Mutating a minibinder against a DUF3455 protein

The target is a DUF3455 domain-containing protein from Burkholderiaceae.

Target sequence: MDAPSGTHEIKTLTATGVQVYACEYDAAHQLGWKFKSPLASLYDDRGQLTVHHFAGPTWRAGDGSAIKAKVAAQAPSPTPGAIPWLLLSVTAHSGTGLLSKVQYVRRIDTVGGTAPSTPCVKEHDKGESPYFARYVFLE

Starting binder, 66 residues: MSLDDFVEILEKLIPNGDDEEMLRQVKEILKNSGADSVALVILLEFVKEIKRAEEYERREEDEDDS

The two are predicted to dock like this:
Amino acid sequence: MDAPSGTHEIKTLTATGVQVYACEYDAAHQLGWKFKSPLASLYDDRGQLTVHHFAGPTWRAGDGSAIKAKVAAQAPSPTPGAIPWLLLSVTAHSGTGLLSKVQYVRRIDTVGGTAPSTPCVKEHDKGESPYFARYVFLE
Amino acid sequence: MSLDDFVEILEKLIPNGDDEEMLRQVKEILKNSGADSVALVILLEFVKEIKRAEEYERREEDEDDS
């Protein structure tokens, strides 16, 4: 999962947080954990919280700049039990700052974040699965 | 204190073996990427997320046991 040709890295941030799941019926009327949204904090290399990551998926920096993106490609994580590595293509920008020129985001070095290990047996139950990742912001 | 020593201490706060393995996986990534300066912050925050997730699940069970 390589960065698109002609791009360059603006910043890499380190994330910890949760993947939020809900227990829902699928099209075959079977209960299962369904991924709903991320909820994570992204830190710079000095340990300063720099970006909040949440539903959309959305990334918002402390300077007010924000992006939304969609998955363009994915690859299995080399770490067992981890959510896949992603390439995301930015679909919207708001505000001015760190994220204003970002065109792509890579989610790499993932750990955890897969569906809760507890069984999904009651519709509407919620689960939060801890995860770690690094996010590479590309222009 | 080494990053390995710090993780061993944090592992005592996490009774679930799968969660201990995730913590070790995060440690190794941080060591390999050269992110030592941020590693302690990240590991602490990750343990807090694990503990919060465990507390959330236990609270749901306790409410059902009324």

All structures and binding effects described here are computed predictions rather than measurements.

What's the verdict on S33->F with E49->M in the binder? Unfavourable, with weaker predicted binding than the starting design, the first parent sequence. On helix 2, F33 reaches target F132 and R134, where serine only grazed R134. On helix 3, M49 adds target T16 and P130 to glutamate's contact with G17. However, the binder shifts, pulling its M22 and V26 off target V111, which may outweigh those gains.

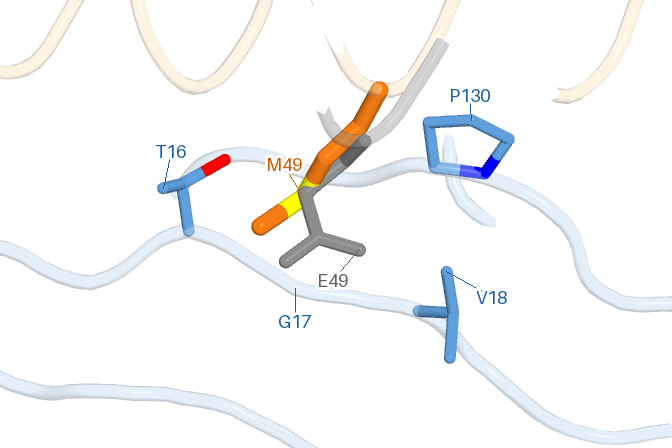
E49->M beside target T16, G17 and P130, with the old side chain gray, the new one orange and target residues blue. Dashes in these pictures mark polar contacts in a single prediction; the text follows the consensus of the predictions, so the two can differ.

What is the binding consequence of I29->M with R52->M? Predicted binding is reduced. M29 keeps isoleucine's contacts with target D109 and F132, adding V111 and a backbone hydrogen bond to R134. Uncharged M52 cannot keep arginine's salt bridge to target E128, the likelier source of the loss.

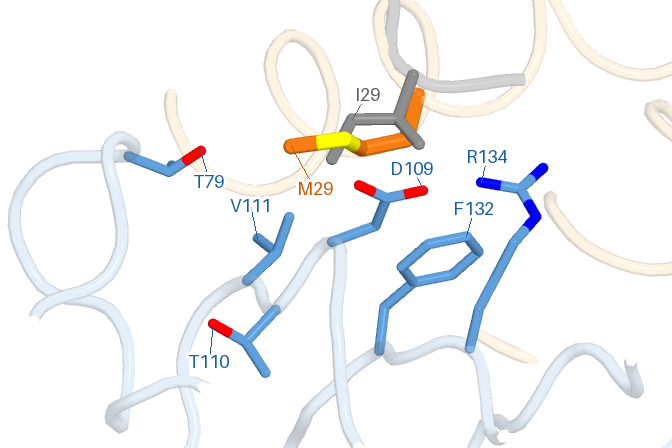
I29->M among target D109, V111, F132 and R134.

Would ordering M22->N with E49->I give a better binder than the parent sequence? Yes, a better predicted binder, and both mutations are carried forward. N22 touches target V111 as methionine did. I49 covers target T16, G17 and P130, where glutamate met only G17, and a branched hydrocarbon plausibly suits that patch better than a charge. Binder D64 also gains a salt bridge to target K122, so credit cannot be assigned to one change.

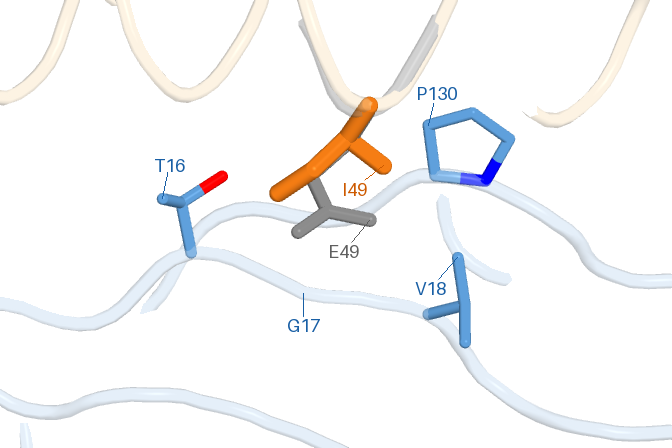
E49->I beside target T16, G17 and P130.

Is L30->R with I50->M neutral for binding? No, it is predicted to be highly detrimental, and the parent sequence stays. Binder L30 rested on target F132, and binder I50 on target P130. The variant has no reliable placement, so its contacts are unknown, but a charge in place of leucine's nonpolar contact is a plausible problem.

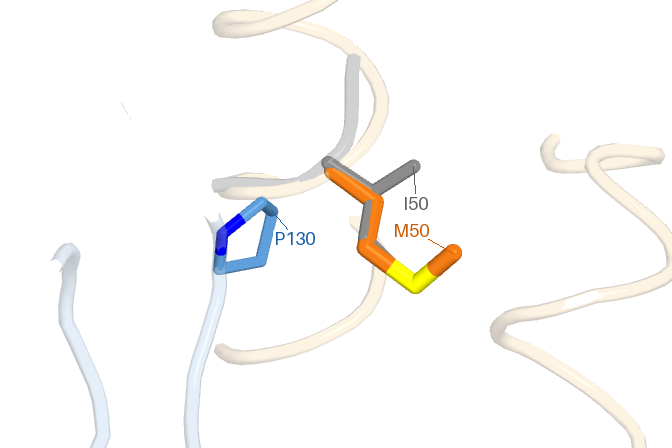
I50->M beside target P130.

Where does I29->F with I42->L stand relative to the parent sequence? Far behind in predicted binding. Binder I29 lay against target D109 and F132, and binder I42 against target T14, Y43 and F132. No dependable arrangement emerges for the variant. The larger ring or leucine's different branching may disturb the fit around target F132.

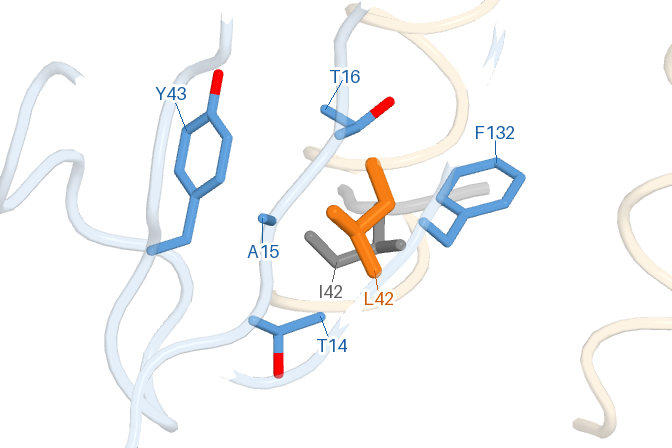
I42->L among target T14, Y43 and F132.

Is E57->Q with E60->D deleterious to binding? No, it is predicted to be about neutral, and is not adopted. Q57 brushes target P116 and T118, where glutamate brushed T118. The shorter D60 no longer sits near the like-charged target D125, while binder D64 loses its bridge to target K122. This end of helix 3 appears to contribute little.

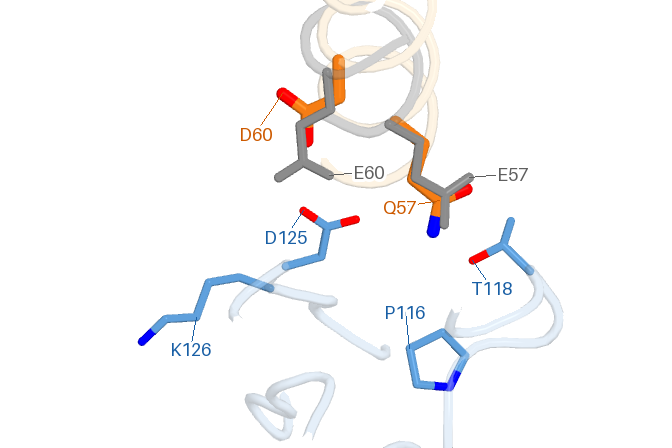
E57->Q and E60->D near target P116, T118 and D125.

What's the verdict on L30->F with I49->L? Unfavourable, with weaker modelled binding. F30 keeps leucine's contact with target F132 and adds T14, while L49 meets the same target T16, G17 and P130 as isoleucine. The contacts do not explain the decline, though side-chain shape may matter at either position.

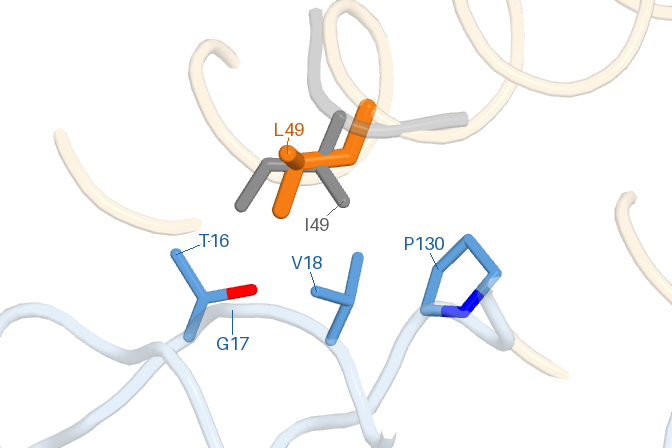
I49->L beside target T16, G17 and P130.

What does I49->P with I50->L do to binding? It greatly reduces it in the prediction. P49 retains target P130 but loses T16 and G17, while L50 still meets P130. Proline lacks the backbone NH needed for helical hydrogen bonding, so it probably distorts helix 3 as well as covering less of the target.

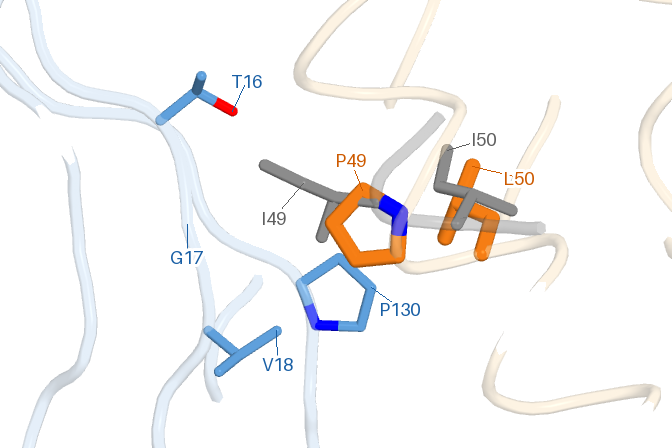
I49->P and I50->L near target T16, G17 and P130.

Would ordering E45->L with F46->L give a better binder? No, a much worse one is predicted. In the parent sequence, E45 only skims target T16 and Y43, whereas F46 lies against target P130 and Y131. The variant cannot be placed with confidence. Losing an aromatic ring against proline and tyrosine could be costly, though the trial does not isolate that change.

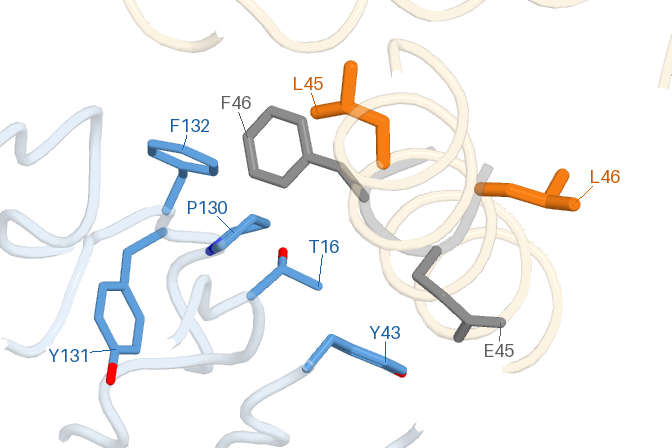
F46->L and E45->L near target T16, Y43, P130 and Y131, with the variant laid onto the earlier design's pose.

Is D18->R with A53->V neutral for binding? No, it is predicted to be beneficial, and this variant becomes the parent sequence. Binder D18 had no stable contact, but the longer R18 hydrogen-bonds to the backbone of target T114 and A115, with further bonds to T114 and S129. Arginine's several donors suit this polar patch. V53 adds target E128 to alanine's contact with P130. Either mutation may help, and the gain comes even though binder D64 loses target K122.

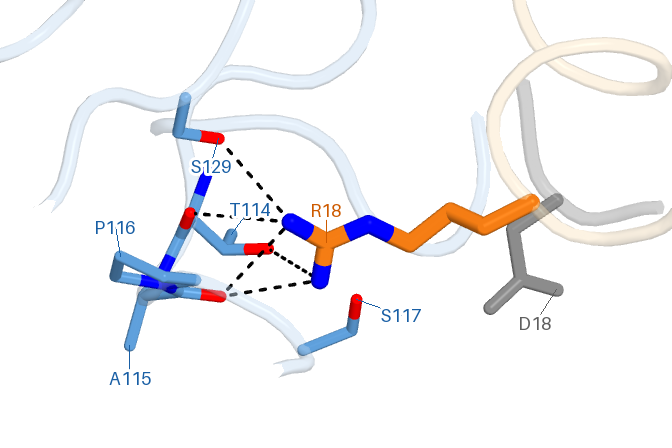
D18->R beside target T114, A115 and S129.

Where does D19->Y with Y56->R stand against the new parent sequence? About level in predicted binding, so neither mutation is kept. Y19 settles against target P130, which aspartate hardly reached. R56 forms a salt bridge to target E128 but lies near the positive K126, which tyrosine only grazed. Binder R18 also loses its bond to target A115, so gains and losses may cancel.

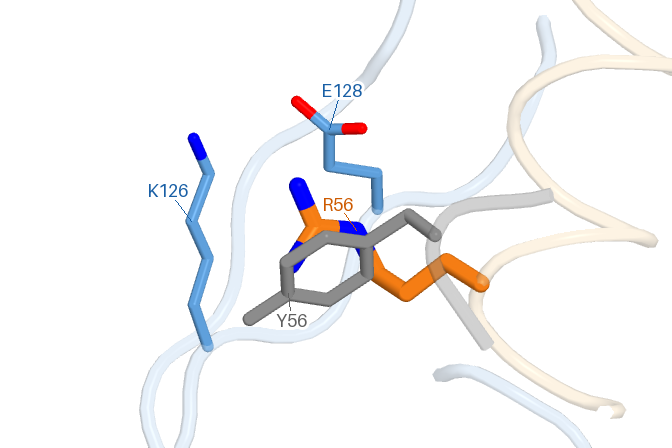
Y56->R near target K126 and E128.

Is I29->W with S37->N deleterious to binding? Yes, strongly so in the prediction. W29 keeps target D109 and F132, adding a hydrogen bond to D109 and contact with R134. N37 loses serine's faint contact with target D45 and R46. These contacts leave so large a drop unexplained, but both variants with an aromatic ring at binder position 29 fare badly, suggesting limited room.

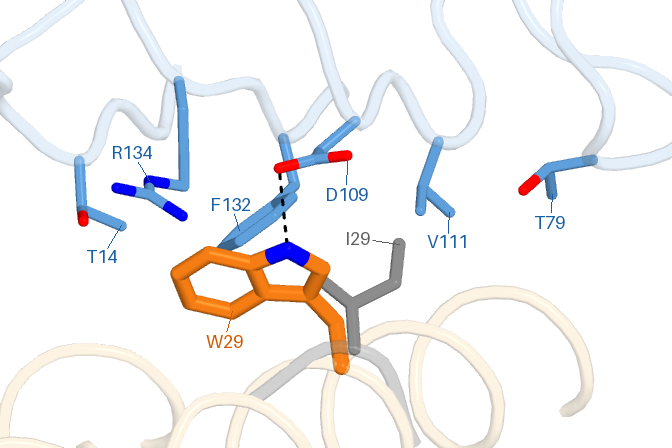
I29->W among target D109, F132 and R134.

What's the verdict on I29->L with I42->V? Neutral, with predicted binding about unchanged, and the parent sequence stays. L29 keeps target D109 and F132 and gains a backbone hydrogen bond to R134. V42 keeps target T14, Y43 and F132 and adds T16. Leucine preserves isoleucine's size and valine its branching next to the backbone, which may explain the tolerance.

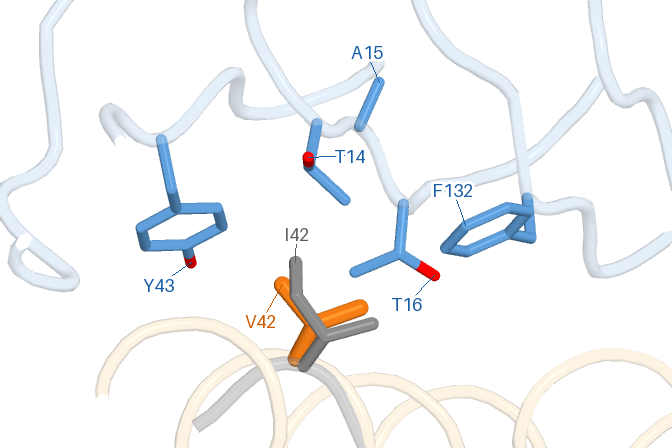
I42->V among target T14, T16, Y43 and F132.

What is the binding consequence of L30->K with R52->L? Predicted binding is sharply reduced. K30 gives up leucine's contact with target F132, and L52 gives up the salt bridge to target E128. Neither finds a lasting partner, and binder N22 and Q25 lose target V111 and T79, respectively. Each site seems to receive the chemistry better suited to the other: charge beside a ring, hydrocarbon beside an acid.

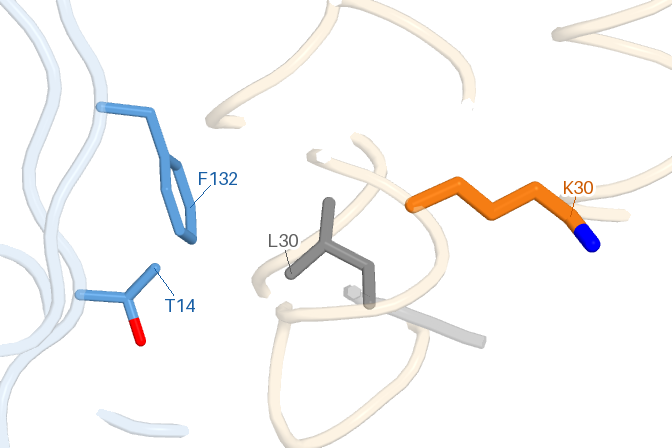
L30->K near target T14 and F132.

Would ordering V26->I with V38->S give a better binder? No, an equivalent one is predicted, so the pair is set aside. I26 meets target V111 and F132 just as valine did. The smaller, polar S38 keeps target D45 but loses G47, suggesting that full coverage of this loop is dispensable.

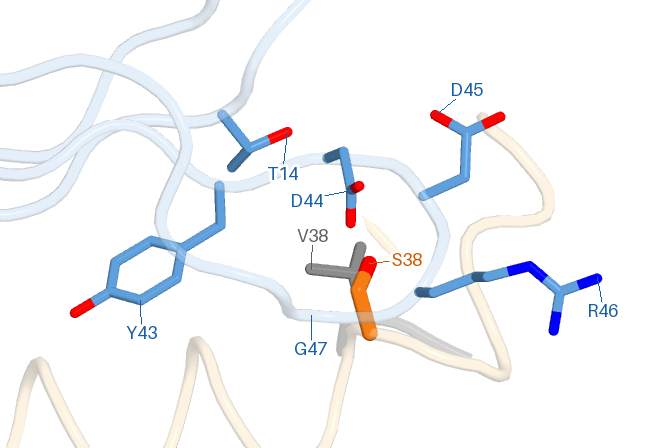
V38->S beside target D45 and G47.

Is E45->Y with R52->K neutral for binding? No, it is predicted to be severely detrimental. Y45 loses even glutamate's light touch on target T16 and Y43. K52 remains positive but does not keep the bridge to target E128, perhaps lacking arginine's reach and forked tip. The binder shifts, taking its V38 off target D45 and G47 and its V41 off target Y43. Either mutation could be responsible.

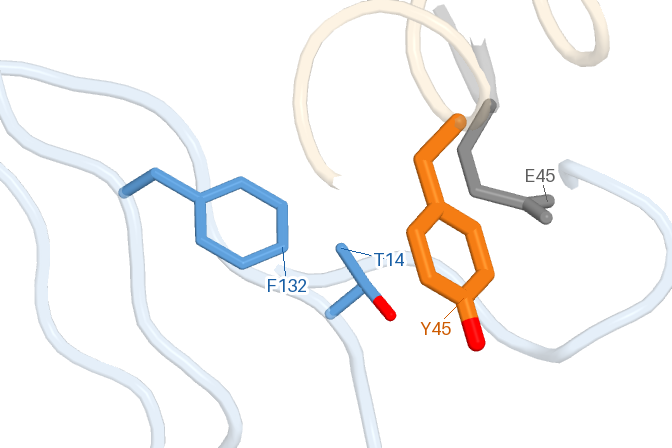
E45->Y near target T14 and F132, with the old binder laid onto the new pose.

The best design carries D18->R, M22->N, E49->I and A53->V. Its predicted binding is far better than the starting design's, and its interface is modelled with confidence.

Final binder: MSLDDFVEILEKLIPNGRDEENLRQVKEILKNSGADSVALVILLEFVKIIKRVEEYERREEDEDDS

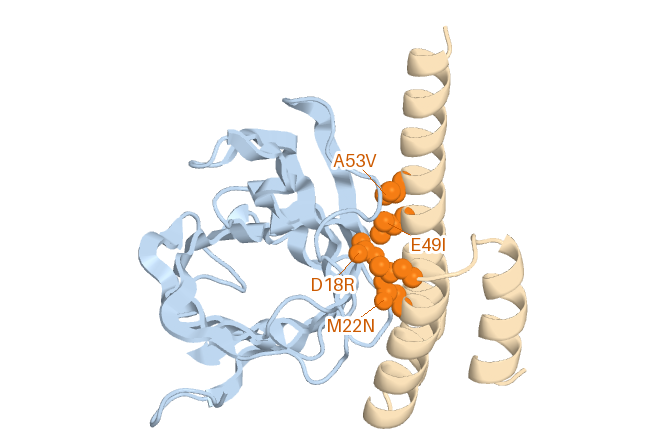
The whole final complex, with the target pale blue, the binder pale orange and side chains that differ from the start as orange spheres.

Against this target, the predictions favor a close-fitting nonpolar core. Around target F132, that means aliphatic binder residues: valine or isoleucine at 26, isoleucine or leucine at 29, leucine at 30, and isoleucine or valine at 42. Around target P130, they favor binder F46, I49, I50 and V53, with I49 also covering target T16 and G17.

They also favor two binder arginines: R18 to hydrogen-bond with target T114, A115 and S129, and R52 to pair with target E128. Every variant that replaces R52 fares worse, even with lysine. Binder positions 19, 38, 56, 57 and 60 look more forgiving.

Because the mutations come in pairs, these preferences are inferences. With that caveat, the predictions argue against aromatic rings at binder position 29, positive charge at 30, proline at 49 and replacing the ring at 46. They favor preserving the fit over simply adding contacts.